Binder mutations against a YdaS family helix-turn-helix protein

The site on this YdaS family helix-turn-helix protein from Paraburkholderia mixes aromatic and aliphatic side chains on helices with charged residues nearby. A binder has to cover the oily surface without stranding charges away from water. Here a 94-residue minibinder takes on that problem. All structures and outcomes are predictions, with no affinity measurements behind them.

Target sequence: MPKKTTRATDDDVQAGHAELRRAIILCGSRTELARRISVYRPCSAARIQQWQTRHMPVPPEFAPFISAAVSGRVTVDALCPDYGGWTLLREQFEIQDLNRESADA

Starting binder: QYAFPGKNYIWVITKLDKKGKKFRLQAIDKKTKKVVAEKEVKVDSKDPVEPAFILVLKDSAIFVLEDPKTNEFYPFKMDKDGNVKKGKPFKSNQ

Predicted structure:
């Protein structure tokens, strides 16, 4: 039953969730992470929990806000490693790091 | 309509027309609350677009708009001085 090679989608979802869990720990709670995100884009602790319990990839549109909530200590690349948009944006704007902003979230 | 804070600025994108093809990009100084950079952009898309997300960098931001019918993304990078670079559209599955 098991595949010889790890599928990018399954491993990417698991890696993204590990990074999300790290963001939750850095904030102190899922509720606090949601509060920090919600200053700028509505996000409940229940929504974050749904990503985790339903094996949903972290949505790319929330990744920048999650990263900002922890001062860039987690990155959009790590939260959503299978999202091709990060590479395309870095290349066309000649940027090395998409998370090079905010140190005070 | 859509805002995302950075360290020193709040980066804002506002829809200017009902056809969803003209937008205003702003950087607002967080301390003074004044608009320090502002530019209008036109999106050359088949359908109306909506803001998808903003990536905040050091003293600049990338505004990404989405055409939900074609799955095309239209990126624009603006710095704190109001210089805008229009990026090449891309699809989410590339």
């Amino acid at each position: 039953m098991p595949k010889k090679t790890t599928r990018a989608t399954d491993d990417d979802v698991q890696a993204g969730h590990a990074e999300l869990r790290r963001a939750i720990i850095l904030c102190g709670s899922r509720t606090e992470l949601a509060r920090r995100i919600s200053v700028y884009r509505p996000c409940s602790a229940a929504r974050i929990q749904q990503w985790q319990t339903r094996h949903m990839p972290v949505p790319p549109e929330f990744a920048p806000f999650i990263s900002a909530a922890v001062s860039g200590r987690v990155t959009v690349d790590a939260l959503c490693p299978d999202y091709g948009g990060w590479t395309l944006l870095r290349e066309q704007f000649e940027i090395q790091d998409l998370n090079r902003e905010s140190a005070d979230a | 309509q859509y805002a995302f804070p950075g360290k020193n600025y709040i980066w804002v994108i506002t829809k200017l027309d009902k056809k969803g093809k003209k937008f205003r990009l702003q950087a607002i100084d967080k301390k003074t609350k004044k608009v320090v950079a502002e530019k209008e952009v036109k999106v050359d898309s088949k359908d109306p677009v909506e803001p998808a997300f903003i990536l905040v960098l050091k003293d600049s931001a990338i505004f990404v708009l989405e055409d939900p019918k074609t799955n095309e993304f239209y990126p624009f990078k603006m710095d704190k001085d109001g210089n805008v670079k229009k990026g090449k559209p891309f699809k989410s599955n590339q």

The first design puts isoleucine in place of Phe4, which rests on the target's Pro64, Phe65 and Ala68 from the binder's first strand. The change leaves predicted affinity about the same, and it is not kept. Isoleucine trades Pro64 for the target's Tyr40, suggesting that an aromatic ring is dispensable here.

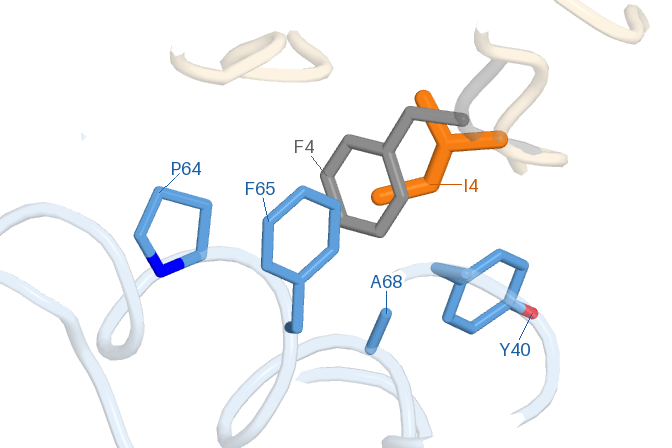
Isoleucine in place of Phe4 near the target's Tyr40, Pro64, Phe65 and Ala68, with the old side chain gray, the new one orange and the target blue. In every panel, a dashed line is a polar contact in that particular model; a bond that most other predictions lack is treated as absent in the text.

The next design has leucine in place of Gly87, a loop residue grazing the target's Gln92 and Phe93. Computed binding strength shrinks sharply. No reliable pose emerges, perhaps because the loop needs glycine's flexibility or small size.

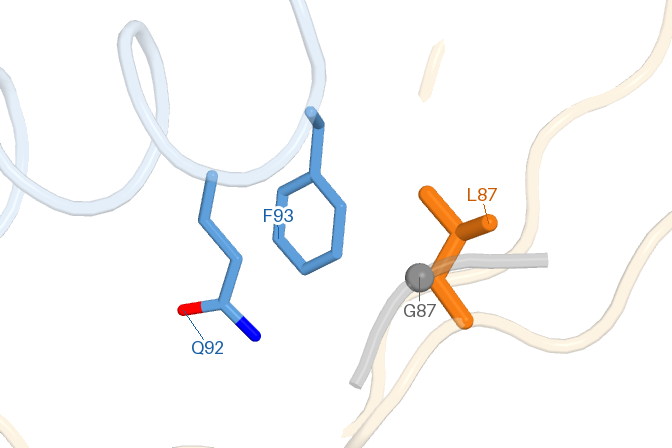
Leucine in place of Gly87, with the target's Gln92 and Phe93.

Leucine in place of Pro5 comes with asparagine in place of Leu55. The proline lies on the target's Tyr40, and Leu55 on its Pro64, Trp86 and Leu98. The binder is expected to bind far less tightly, and its placement becomes uncertain. A polar amide would suit that oily patch poorly, though losing the proline could also matter.

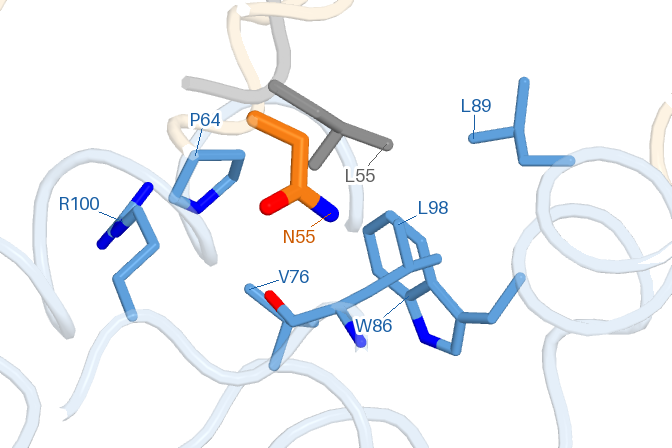
Asparagine in place of Leu55, with target residues including Pro64, Trp86 and Leu98.

Another design pairs arginine in place of Phe4 with aspartate in place of Val56. Phe4 covers the target's Pro64, Phe65 and Ala68, while Val56 skims its Leu98, Arg100 and Glu101. In the model, this variant performs worse than the best design so far. Arginine only brushes that patch, and aspartate only the target's Leu98. Lost hydrophobic packing is a plausible cause, but the mutations cannot be separated.

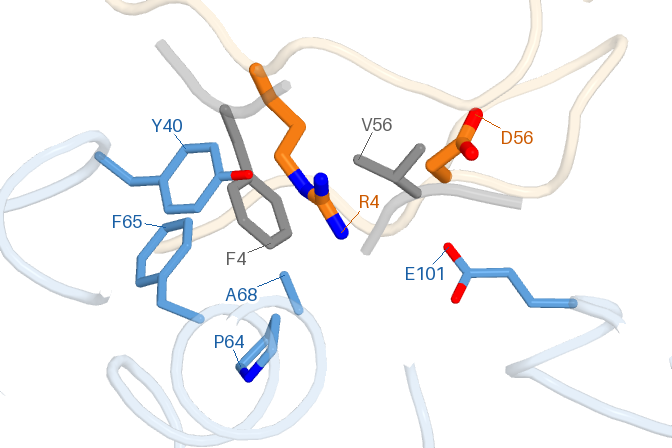
Arginine in place of Phe4 and aspartate in place of Val56, with the target's Tyr40, Pro64, Phe65, Ala68 and Glu101.

Glutamine in place of Lys77 accompanies glutamate in place of Ser92. The lysine leans on the target's Phe93 and Ile95, and the serine hardly reaches its Tyr83. Predicted affinity is essentially unaltered, and neither mutation is kept. Glutamine retains only Phe93, while glutamate forms a salt bridge with the target's Lys4. That bridge may be worth little, or may offset a loss.

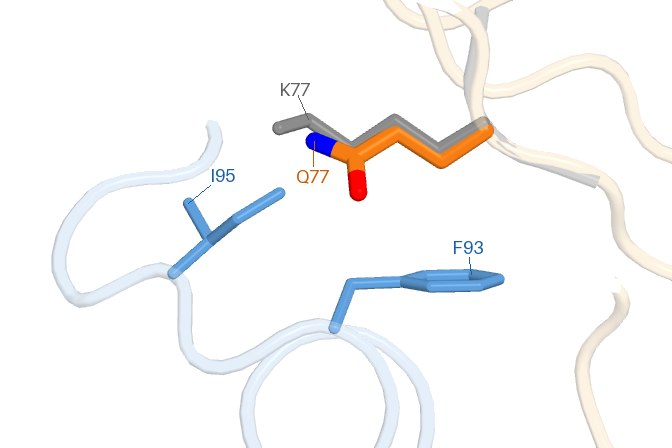
Glutamine in place of Lys77, with the target's Phe93 and Ile95.

Next come glutamate in place of Ile54, which grazes the target's Pro64, and arginine in place of Leu57, which contacts its Ile95 and Leu98. Modelled binding strength falls. Arginine keeps Ile95 and hydrogen-bonds to the target's Asp97 backbone, but the binder's Phe4 loses the target's Ala68. Glutamate sits near the target's Pro64 and Phe65, where a charge may be costly.

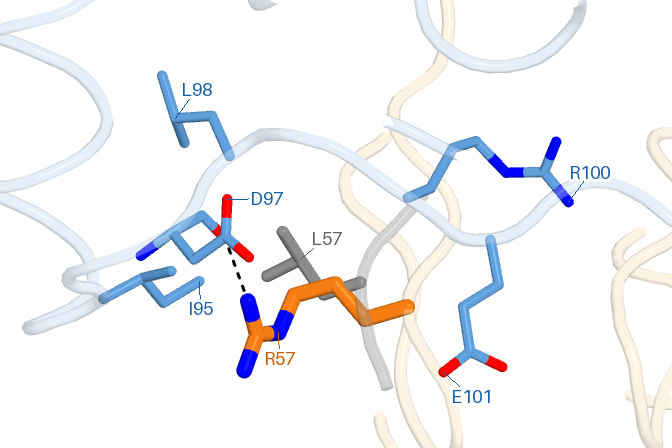
Arginine in place of Leu57, with target residues including Ile95, Asp97 and Leu98.

With tyrosine in place of Lys85, which lies against the target's Phe93, the binder is expected to bind less tightly. Tyrosine still meets Phe93, and new contacts appear elsewhere, so the contacts do not explain the decline.

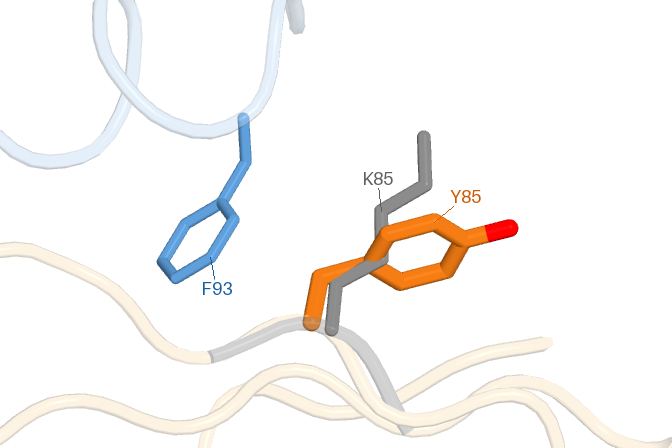
Tyrosine in place of Lys85, with the target's Phe93.

Proline in place of Lys77 is combined with tyrosine in place of Phe90. Lys77 touches the target's Phe93 and Ile95, and Phe90 its Gly85, Leu88 and Leu89. The variant fares far worse in prediction than the best design so far, with no dependable pose. Proline removes a backbone hydrogen-bond donor and may disrupt the strand, while tyrosine's hydroxyl may fit poorly.

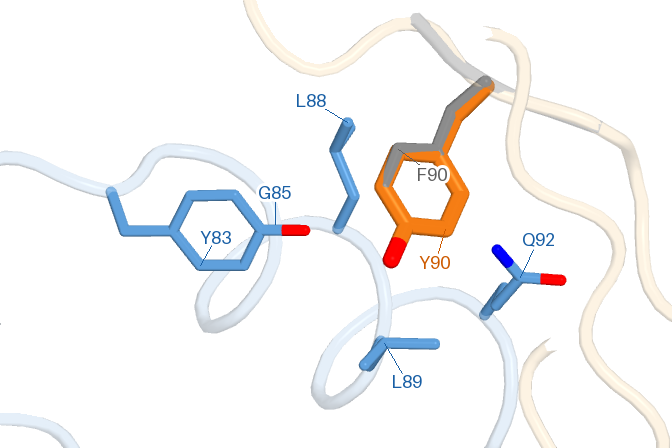
Tyrosine in place of Phe90, laid onto the earlier pose, with target residues including Gly85, Leu88 and Leu89.

A further design has leucine in place of Phe53 and isoleucine in place of Leu55. Both original residues cover the target's Pro64 and Trp86, with Phe53 also reaching its Glu61 and Leu55 its Leu98. Predicted affinity drops steeply, and the complex cannot be placed with confidence. Both replacements are hydrophobic, so shape probably matters at one or both positions.

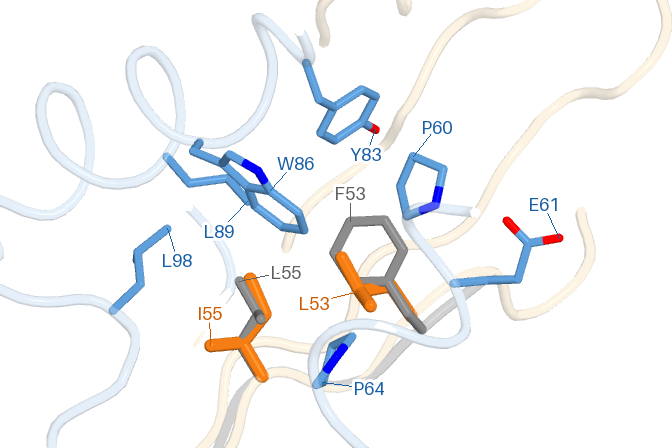
Leucine in place of Phe53 and isoleucine in place of Leu55, laid onto the earlier pose, with target residues including Glu61, Pro64 and Trp86.

Serine in place of Leu57 goes with phenylalanine in place of Ile62. The leucine contacts the target's Ile95 and Leu98, and the isoleucine its Phe93. Computed binding weakens. Serine merely grazes the target's Asp97, while phenylalanine spans all three hydrophobic residues. Moving the bulk from one position to the other apparently does not preserve the fit.

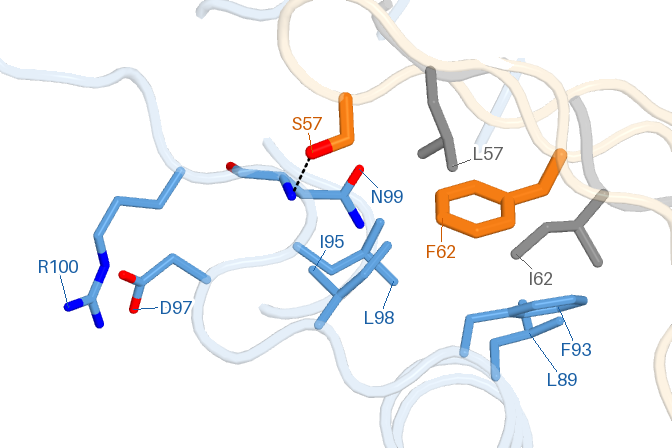
Serine in place of Leu57 and phenylalanine in place of Ile62, with target residues including Phe93, Ile95 and Leu98.

Then come methionine in place of Pro75 and phenylalanine in place of Lys77. Both original residues meet the target's Phe93, the proline also touching its Leu89 and the lysine its Ile95. Binding is expected to be much looser, and no trustworthy pose results. The added bulk may crowd Phe93, or the strand may depend on its proline.

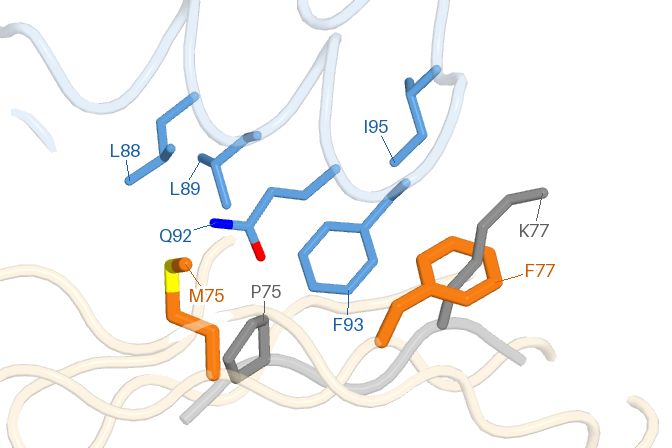
Methionine in place of Pro75 and phenylalanine in place of Lys77, with target residues including Leu89, Phe93 and Ile95.

Leucine in place of Ala3, which skims the target's Tyr40, is paired with histidine in place of Leu57, which rests on its Ile95 and Leu98. This variant is predicted to outperform the best design so far, and both mutations carry forward. Leucine only brushes the target's Tyr40 and Phe65, and histidine keeps Ile95 alone. These contacts neither explain the gain nor assign it to either mutation.

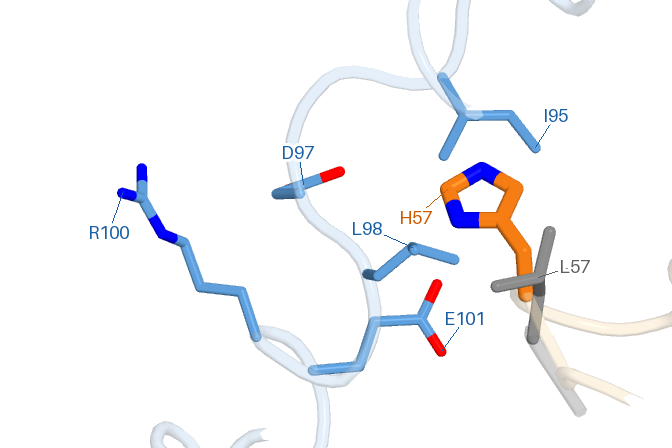
Histidine in place of Leu57, with target residues including Ile95, Asp97 and Leu98.

On that background, methionine goes in place of Ile62, which now touches the target's Leu89, Phe93 and Ile95. The mutation lowers predicted affinity. Methionine keeps all three partners, though the binder's Phe53 loses the target's Tyr83. A flexible chain may fill this space less well than a compact, branched one.

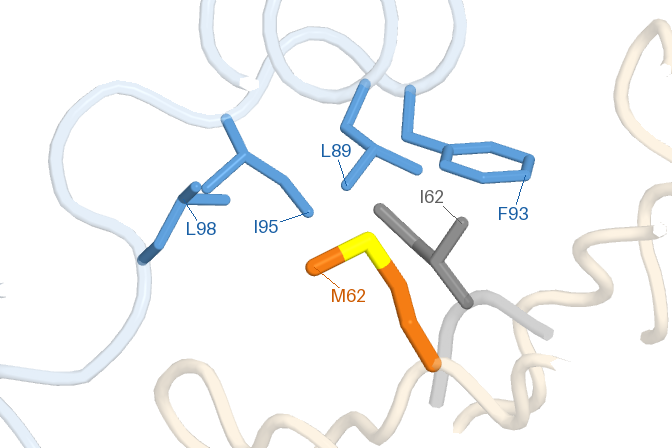
Methionine in place of Ile62, with the target's Leu89, Phe93, Ile95 and Leu98.

The next mutation is glutamate in place of Tyr2, which hydrogen-bonds to the target's Arg41 and lies on its Phe65. Modelled binding strength shrinks. Glutamate finds no lasting partner, not even the arginine, so tyrosine's combination of ring and hydroxyl seems more useful than an opposite charge.

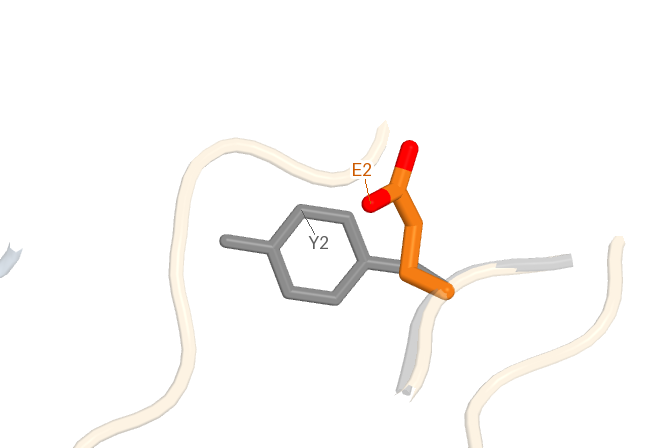
Glutamate in place of Tyr2, with the old binder laid onto the new pose and no target residue close enough to draw.

With leucine in place of Phe4, which still covers the target's Pro64, Phe65 and Ala68, the binder is expected to bind more tightly. The mutation carries forward. Leucine retains those partners and adds the target's Tyr40, with which the binder's Leu3 now makes side-chain contact and a backbone hydrogen bond. Leucine's shape may let the strand settle closer. Isoleucine missed Pro64, although it was tried on a different background.

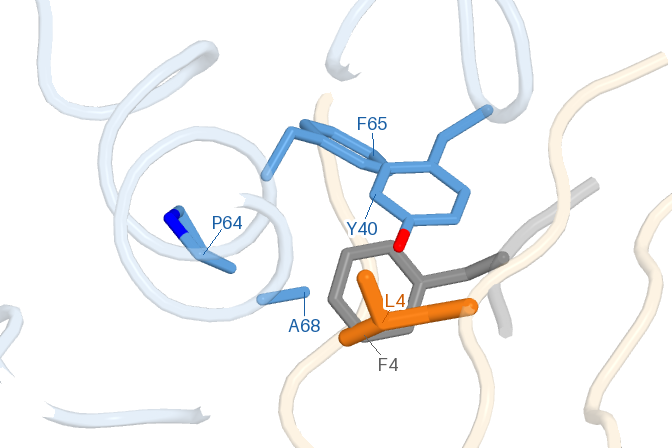
Leucine in place of Phe4, with the target's Tyr40, Pro64, Phe65 and Ala68.

Leucine in place of Ala52 comes with histidine in place of Phe90. The alanine grazes the target's Arg41, Glu61 and Phe65, and the phenylalanine covers its Gly85, Leu88 and Leu89. The computed result is worse than for the best design so far. Leucine gains Glu61 and a backbone hydrogen bond to Arg41, while histidine keeps the old contacts and hydrogen-bonds to the target's Tyr83. However, the binder's Leu3 loses its hydrogen bond and Leu4 loses the target's Ala68, so disturbance of the first strand may outweigh the additions.

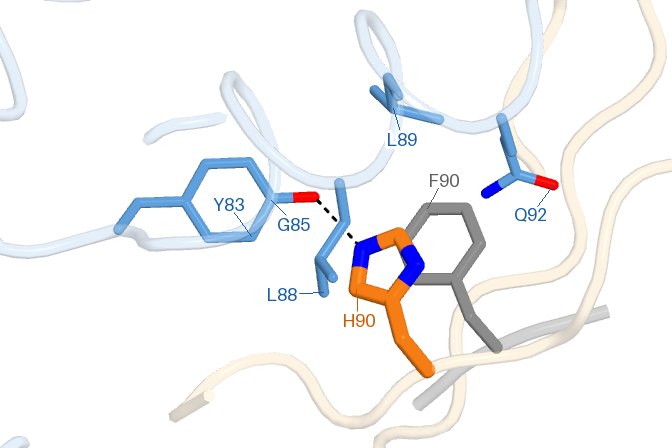
Histidine in place of Phe90, with target residues including Tyr83, Leu88 and Leu89.

Leucine goes in place of Lys77, which touches the target's Phe93, and in place of Lys91, which has no stable target contact. The pair raises predicted affinity and is kept. Leu77 stays on Phe93, plausibly a better match for the ring, and Leu91 remains unengaged. The binder's Ser92 and Gln94 gain backbone hydrogen bonds to the target's Tyr83 and Gly84, while some packing is lost elsewhere. Those bonds also appeared with methionine at 62, so they are unlikely to explain the gain alone.

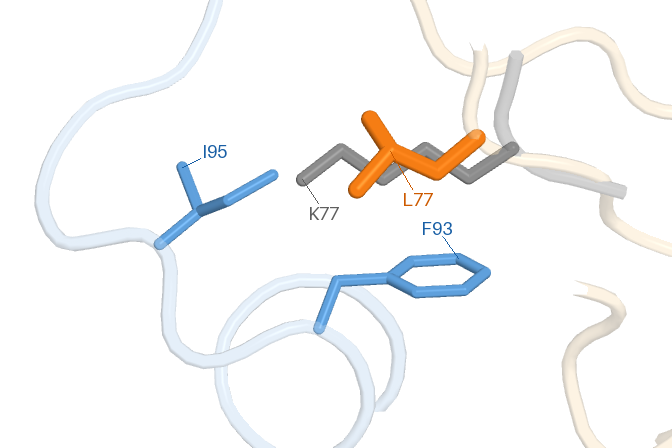
Leucine in place of Lys77, with the target's Phe93 and Ile95.

This is the best design overall, with Leu3, Leu4, His57, Leu77 and Leu91. It is predicted to bind far better than the starting binder, in a confidently modelled pose.

Final binder: QYLLPGKNYIWVITKLDKKGKKFRLQAIDKKTKKVVAEKEVKVDSKDPVEPAFILVHKDSAIFVLEDPKTNEFYPFLMDKDGNVKKGKPFLSNQ

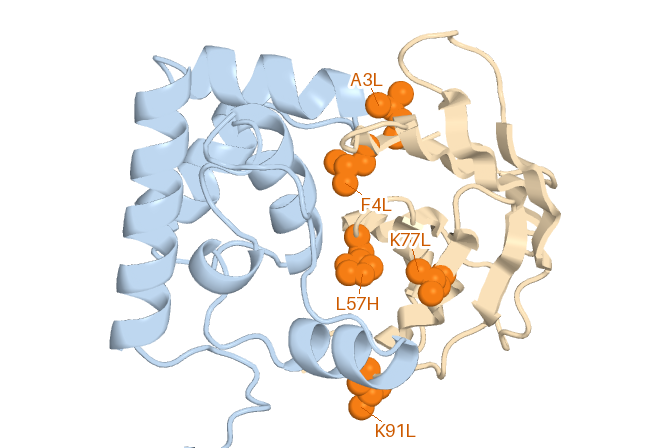
The whole final complex, with the target pale blue, the binder pale orange and the changed side chains as orange spheres.

The predictions favor closely fitted hydrophobic side chains across this site. Against the target's Tyr40, Arg41 and Phe65 region, they favor tyrosine at binder position 2 and leucine at 4, flanked by Leu3 and Pro5. The binder's Phe53 and Leu55 cover the target's Pro64 and Trp86. Its Ile62, Pro75, Leu77 and Lys85 surround the target's Phe93, and its Phe90 covers the target's Leu88 and Leu89. At the edge, the binder's His57 combines contact with the target's Ile95 and a hydrogen bond to its Asp97 backbone.

Single mutations argue against leucine at binder position 87, glutamate at 2, methionine at 62 and tyrosine at 85. Paired mutations, with less certainty, argue against charge at 4 or 54, reshaping 53 and 55, proline or phenylalanine at 77, and more polar rings at 90. Throughout, an added hydrogen bond or salt bridge is no guarantee of tighter predicted binding.